Substitutions in a minibinder against an ArsR family regulator

An exposed methionine, flanked by other hydrophobic side chains and ringed by charged ones, marked the binding site on the target, an ArsR family transcriptional regulator from Desulfovibrio. All structures and binding effects described here were predicted by computation, and none was measured.

Target sequence: MSHNEEFQRKAAEDRRLVILRFLDEEDDGLMSVSLMQDALAMMAHRVSRARVLEDAAYLERLGLLKIEYMGDVPLLRLTARGEETARGLATAPGVKRPRRGE

Starting binder sequence: SFYEELGRIAQEVEDGNYNADEVDLRLYKLARGVLKEKAAVDADEAEGPTEAVQRAAADVQEKMDSLEEVLIQIQAKMDSQ

Modelled complex:
């Protein structure tokens, strides 16, 4: 029963770190949800747009990014705390830690 | 080139001659490059989808699919070692 739930939790933790890392690669820390969905797919996280927004909302509640809109287009903007988390300088619950040996 | 680097990473992992953190960074770098190509093709399609633009879009999609497939194989191999 709980093995699927644990797998989904770990997958979400990894996926959230991937989101932060791709945002950190952008000069202004900004990426559209559509492009993030493509980035995640390449990193073996084929997830719906709704799932990307769900992860983004989780990260926003932790103060690691902000969801912004350019017209109708949702964008993700990395915060300073999100940058620290992406780089392993800080930890956050529900986000995989980028450290050696993992 | 993209396919050459992806193949080199896969071979190094298969041979057991790799650093996991370096492999991770190289895969992210490849993905970022493809993402930039995707954004450029999307902009070109919006201006006017010609046959050349449609072919470029297909090439980018193949890179995205290839990276995903090989990344899954690389991660499985590294987890077994």
């Amino acid at each position: 029963m709980s093995h699927n739930e644990e797998f989904q939790r770990k997958a979400a933790e990894d996926r959230r770190l991937v989101i932060l890392r791709f945002l950190d690669e952008e000069d202004d820390g900004l990426m559209s949800v559509s492009l993030m969905q493509d980035a995640l797919a390449m990193m073996a996280h084929r997830v719906s747009r709704a799932r990307v927004l769900e992860d983004a909302a989780y990260l926003e509640r932790l103060g690691l990014l902000k969801i912004e809109y350019m017209g109708d287009v949702p964008l993700l903007r990395l915060t300073a705390r999100g940058e620290e988390t992406a780089r392993g300088l800080a930890t956050a619950p529900g986000v995989k830690r980028p450290r050696r040996g993992e | 080139s993209f396919y050459e680097e992806l193949g080199r990473i896969a071979q190094e992992v298969e041979d057991g001659n790799y650093n996991a953190d370096e492999v991770d960074l190289r895969l992210y770098k490849l993905a970022r490059g493809v993402l930039k190509e995707k954004a450029a093709v999307d902009a070109d399609e919006a201006e006017g989808p010609t046959e050349a633009v449609q072919r470029a879009a297909a090439d980018v999609q193949e890179k995205m699919d290839s990276l995903e497939e090989v990344l899954i194989q690389i991660q499985a191999k590294m987890d077994s070692q």

That methionine was target Met42. The 81-residue binder laid its second and third helices across it and the nearby Phe22 and Met43, and formed salt bridges with target Arg21, Asp38 and Arg46. Each trial altered the incumbent, meaning the best design so far, and was ranked against it.

1. Binder methionine 64 was changed to tyrosine. From the third helix, the methionine had rested against target Asp38 and Met42. The variant ranked far worse, and the starting design remained the incumbent. No reliable binding arrangement emerged, possibly because a rigid ring fitted poorly where a flexible chain had lain.

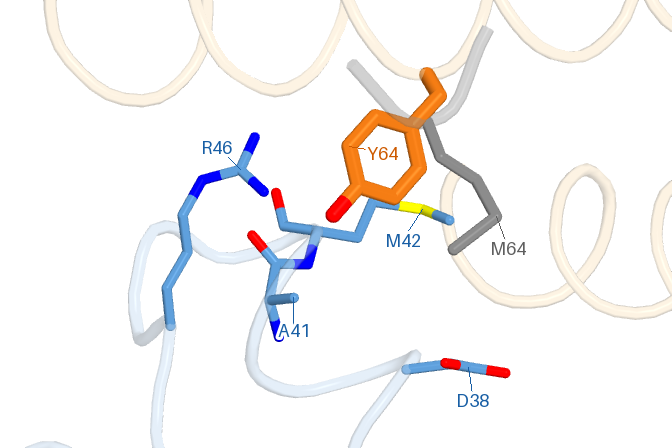
Methionine 64 to tyrosine near target Asp38 and Met42, with the old side chain in gray, the new one in orange and target residues in blue. Throughout, dashed lines are the polar contacts of just the one model drawn; a bond that most other predictions lack is treated as absent in the text.

2. Two binder substitutions came together, arginine 32 to lysine and glutamate 68 to lysine. Arg32, in the second helix, had touched target Glu25 and hydrogen-bonded to its backbone. Glu68, in the third, had lain against target Met42 and formed a salt bridge with Arg46. The pair ranked far worse, leaving the binder's placement uncertain. A positive charge facing Arg46 was a plausible cause, although the two effects were not separated.

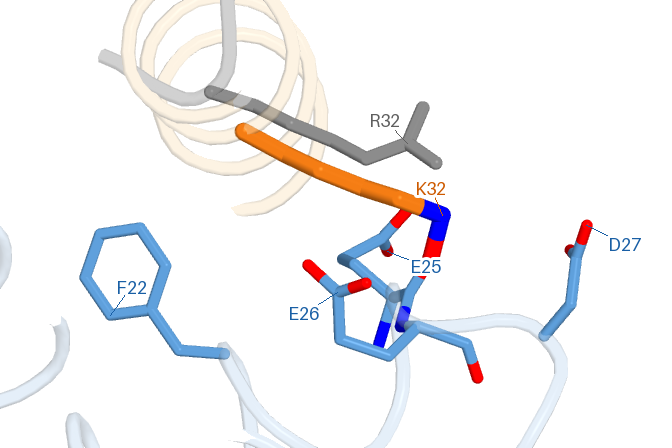
Arginine 32 to lysine, beside target Glu25 and Glu26.

3. Methionine 64 to tyrosine was combined with glutamate 68 to glutamine. Both original binder residues had touched target Met42, with Met64 also meeting Asp38 and Glu68 pairing with Arg46. This design ranked far worse. Both new side chains hydrogen-bonded to the backbone of target Ala41, Tyr64 lay against Ala41 and Met42, and Gln68 hydrogen-bonded to Arg46. However, the salt bridges from binder Glu68 and Asp65 to Arg46 were gone, and binder Ala31 had left Met42. The new hydrogen bonds apparently could not repay those losses, though Tyr64 had also fared badly alone.

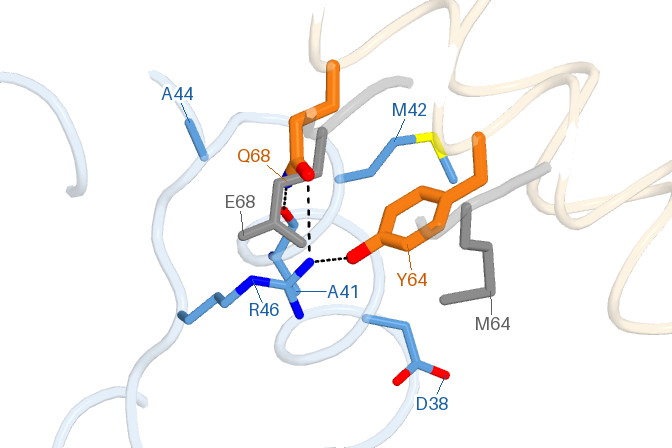
Methionine 64 to tyrosine and glutamate 68 to glutamine, with target Ala41, Met42 and Arg46.

4. Binder methionine 64, the neighbor of target Asp38 and Met42, was next changed to leucine. The result ranked far worse and gave no dependable model of the complex. Leucine is hydrophobic and similar in size, so this result and the tyrosine result together suggested a need for methionine's slender, unbranched shape.

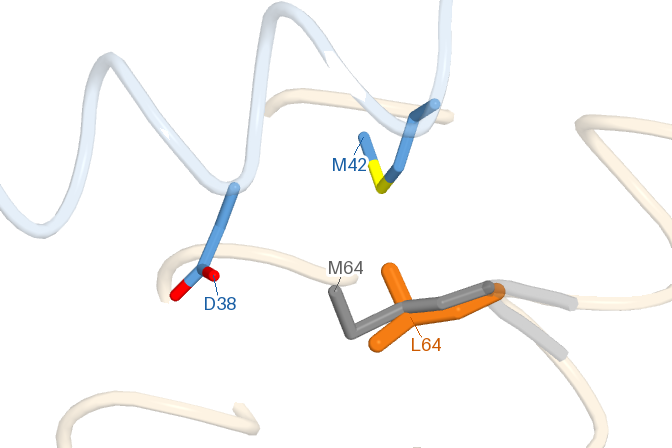
Methionine 64 to leucine, next to target Asp38 and Met42.

5. In the binder's second helix, lysine 38 was changed to tyrosine. The lysine had formed a salt bridge with target Asp38. The design ranked far worse, and its position on the target was unresolved. Replacing a charge partner with a bulky neutral ring was a likely cost.

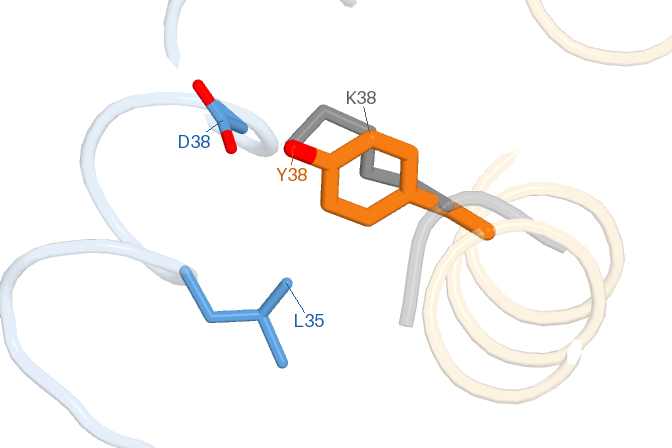
Lysine 38 to tyrosine, with target Leu35 and Asp38.

6. This trial changed binder aspartate 24 to glutamine and leucine 35 to asparagine, both in the second helix. Asp24 had paired with target Arg21, while the leucine had nestled among target Phe22, Met31, Leu35, Asp38, Ala39 and Met42. Together they ranked far worse, with no trustworthy structure to inspect. A polar amide probably suited that largely hydrophobic pocket poorly, but removing the charge at position 24 may also have contributed.

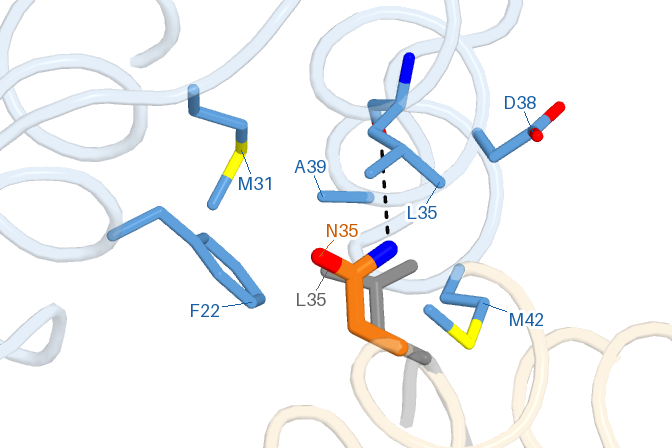
Leucine 35 to asparagine, among target Phe22, Met31, Leu35, Ala39 and Met42.

7. Binder alanine 31 was changed to methionine. Its methyl group had pointed from the second helix onto target Phe22 and Met42. The substitution ranked far worse, and the binder could not be placed with confidence. The helix presumably approached the target too closely here to admit a long side chain.

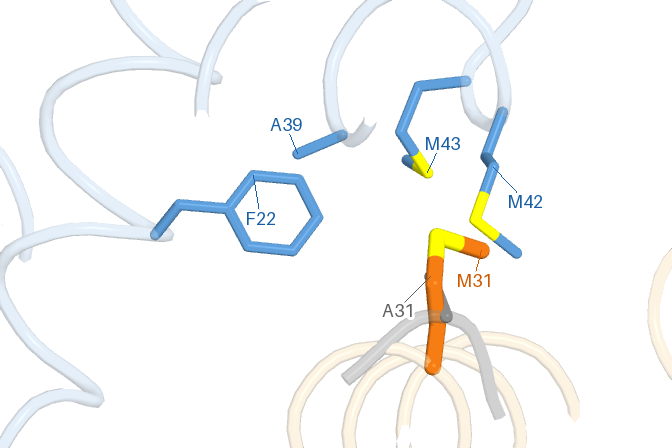
Alanine 31 to methionine, facing target Phe22, Met42 and Met43.

8. Binder aspartate 24, the salt-bridge partner of target Arg21, was changed to threonine. The variant ranked worse. Thr24 only grazed the arginine, and the missing charge attraction probably explained the decline, which was milder than those around Met42.

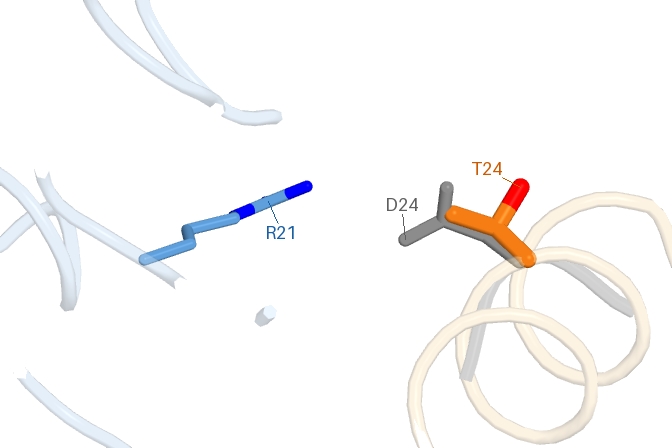
Aspartate 24 to threonine, opposite target Arg21.

9. Lysine 38 to arginine was paired with isoleucine 72 to lysine. Binder Lys38 had bridged to target Asp38, and Ile72, in the third helix, had touched target Ala44. The combination ranked far worse. Arg38 lay against target Leu35 without forming the salt bridge, Lys72 still reached Ala44, and binder Glu68 gained contact with target Ala41. Keeping a positive charge thus did not preserve the ion pair. Either that loss or the new charge beside Ala44 could have been responsible.

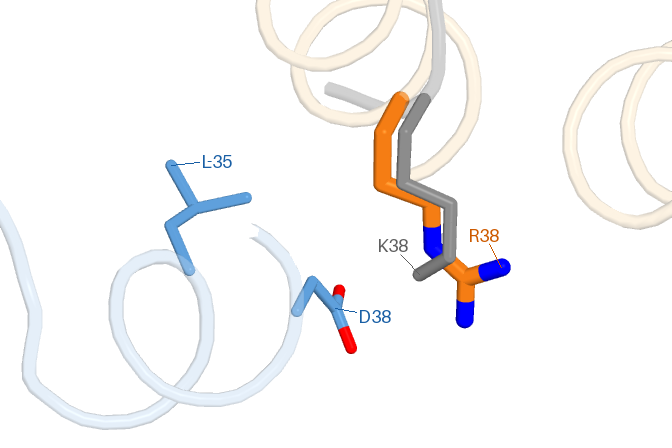
Lysine 38 to arginine, near target Leu35 and Asp38.

10. Binder leucine 35 was changed to methionine. The leucine had filled the pocket running from target Phe22 and Met31 to Met42. This variant ranked far worse. Met35 kept contact with target Leu35, Asp38, Ala39 and Met42 but missed Phe22 and Met31. Binder Ala31 also parted from Met42, and binder Asp65 lost its salt bridge to target Arg46. The pocket seemed to favor leucine's branched shape, the reverse of the preference at position 64.

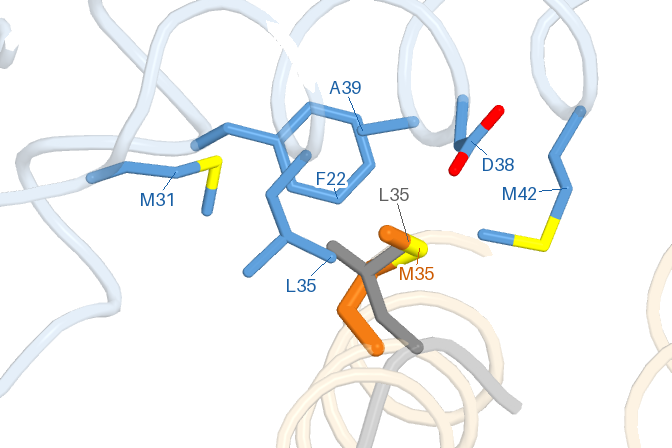
Leucine 35 to methionine, with target Phe22, Met31, Ala39 and Met42.

11. Binder leucine 71, which had leaned on target Met43 from the third helix, was changed to tyrosine. The design ranked better and became the incumbent. Tyr71 reached both Met43 and Ala44, binder Gln75 gained a hydrogen bond to target Arg99, and binder Lys38 settled against target Asp38. The larger ring may have covered more hydrophobic surface. The gains apparently outweighed losing the salt bridge from binder Asp24 to target Arg21 and the contact between the two chains' Leu35 residues.

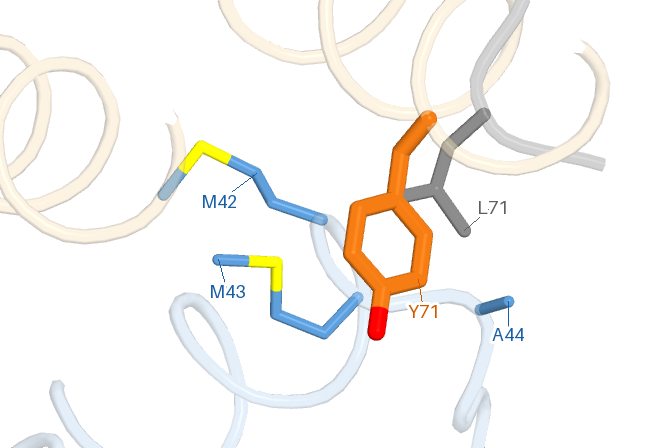
Leucine 71 to tyrosine, beside target Met42, Met43 and Ala44.

12. With Tyr71 carried forward, binder asparagine 19 was changed to serine and glutamate 68 to tyrosine. Asn19 had occupied a loop without lasting target contact, whereas Glu68 had touched target Met42 and paired with Arg46. The double substitution ranked worse. Ser19 likewise found no steady partner, and Tyr68 lay against target Ala44 and Arg46. Losing the salt bridge and the Met42 contact was the likelier cause, though an effect of the loop could not be excluded.

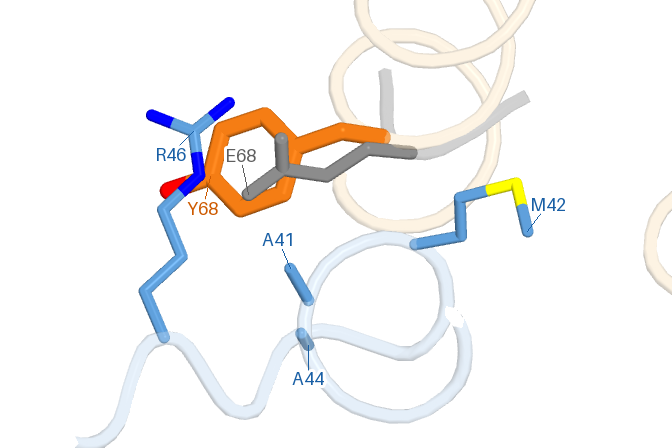
Glutamate 68 to tyrosine, near target Met42, Ala44 and Arg46.

13. Binder leucine 35 was changed to tryptophan. In the incumbent it had contacted target Phe22, Met31, Asp38, Ala39 and Met42. Tryptophan ranked far worse and yielded no convincing complex. Its double ring was probably too large for a pocket in which even methionine had been a poor replacement.

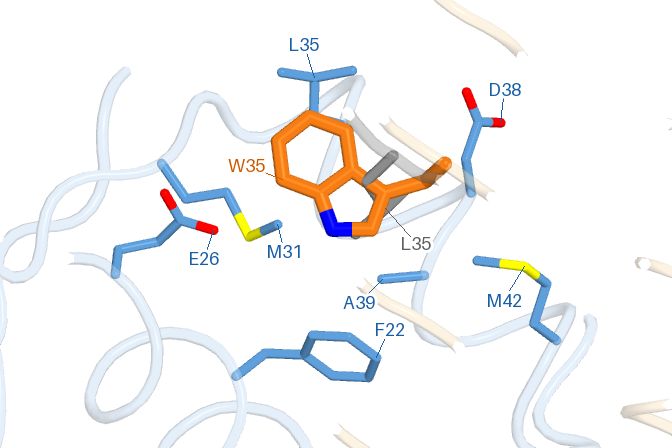
Leucine 35 to tryptophan, among target Phe22, Met31, Asp38 and Met42.

14. Near the end of the binder's third helix, aspartate 79 was changed to glutamate. The aspartate had formed a salt bridge with target Arg99. The ranking was essentially unchanged, and the incumbent kept Asp79. Glu79 made only glancing contact with the arginine, suggesting that the exact geometry of this peripheral pair mattered little.

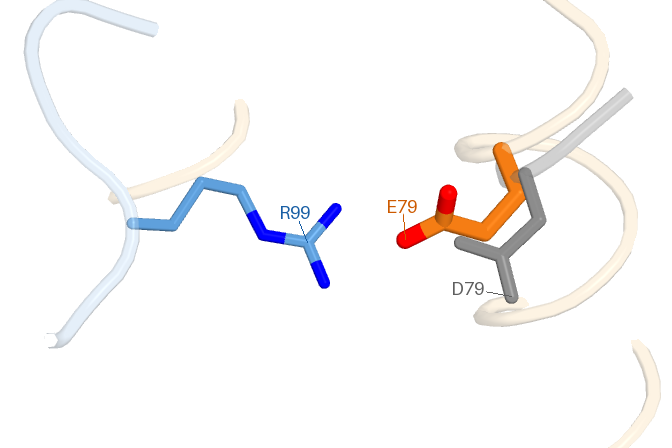
Aspartate 79 to glutamate, with target Arg99.

15. Binder aspartate 21, early in the second helix, was changed to alanine. It had rested against target Arg100. This variant ranked better and replaced the incumbent. Ala21 touched target Gly101, and binder Ala39 met target Leu35. Meanwhile binder Lys38 packed less closely on target Asp38, and binder Asp42 drew near that same negative charge. These mixed changes did not clearly explain the gain, although alanine's strong preference for helices may have helped.

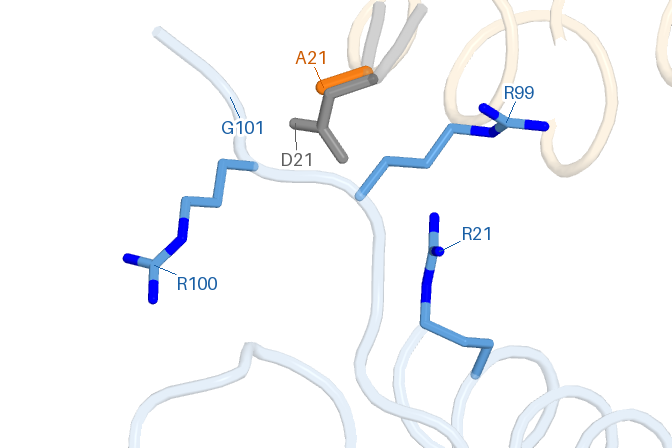
Aspartate 21 to alanine, near target Arg99, Arg100 and Gly101.

16. In the binder now carrying Ala21 and Tyr71, alanine 31 was changed to tyrosine. The alanine had sat against target Phe22 and Met42. The design ranked far worse, with no well-defined binding position. As with methionine here, lack of room was the simplest interpretation.

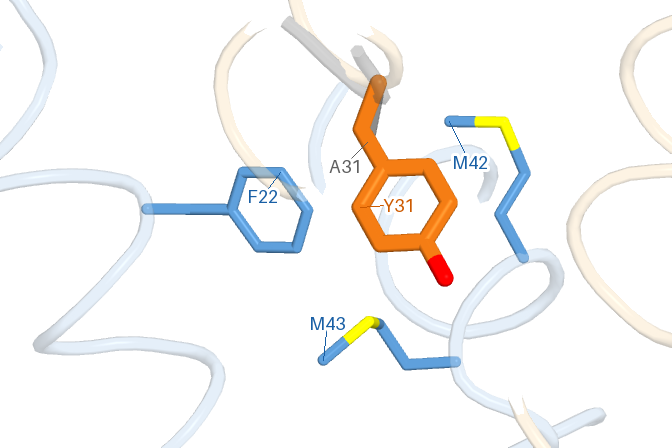
Alanine 31 to tyrosine, facing target Phe22, Met42 and Met43.

17. Leucine 27 to phenylalanine and arginine 32 to serine were made together in the binder's second helix. Leu27 had lacked any persistent target contact. Arg32 had lain against target Glu25, hydrogen-bonded to its backbone and paired with Glu26. The design ranked better, and both substitutions were kept. Phe27 only brushed target Met43, and Ser32 made faint contact with Phe22, Glu25 and Glu26. Elsewhere, binder Lys29 gained a salt bridge to Glu25, binder Leu35 and Lys38 replaced Ala39 against target Leu35, and Tyr71 left target Ala44. Removing the long arginine may have let the helix settle differently, or the new ring may have supported it, but neither substitution could be credited alone.

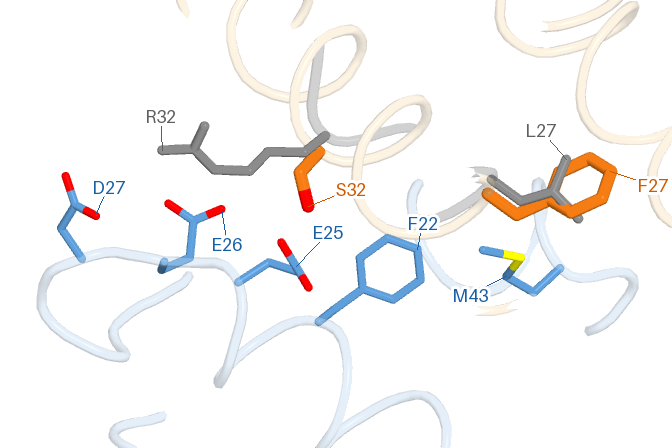
Leucine 27 to phenylalanine and arginine 32 to serine, with target Phe22, Glu25, Glu26 and Met43.

The best design overall came from trial 17 and carried Ala21, Phe27, Ser32 and Tyr71. It ranked far better than the starting design, and its interface was predicted with confidence.

Final binder sequence: SFYEELGRIAQEVEDGNYNAAEVDLRFYKLASGVLKEKAAVDADEAEGPTEAVQRAAADVQEKMDSLEEVYIQIQAKMDSQ

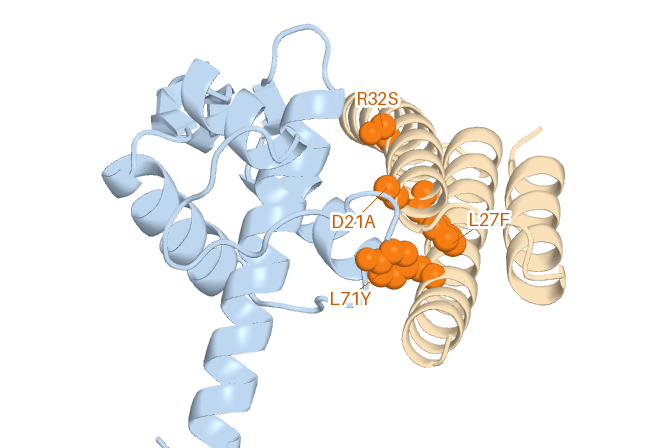
The final complex, with the target in pale blue, the binder in pale orange and the side chains that differ from the start as orange spheres.

The predictions favored a closely fitted hydrophobic center over target Phe22, Met42 and Met43. On the binder, this meant a small alanine at 31, a branched leucine at 35 and a flexible methionine at 64, with room for tyrosine at 71. Tyr28, Val34 and Leu67 completed that surface but were never varied.

Around the center, the predictions favored complementary charges, especially binder Lys38 against target Asp38 and binder Glu68 against target Arg46, although Glu68 was never changed alone. Aspartate was preferred to threonine at binder position 24, and alanine to aspartate at 21, while Phe27 and Ser32 were favored as a pair. In the final model, binder Lys29 and Lys36 met target Glu25 and Glu26, and binder Asp24, Gln75 and Asp79 engaged target Arg99. For predicted binding, the changes to avoid were added bulk at 31, different shapes at 35 or 64, and loss of the charge pairs beside Met42.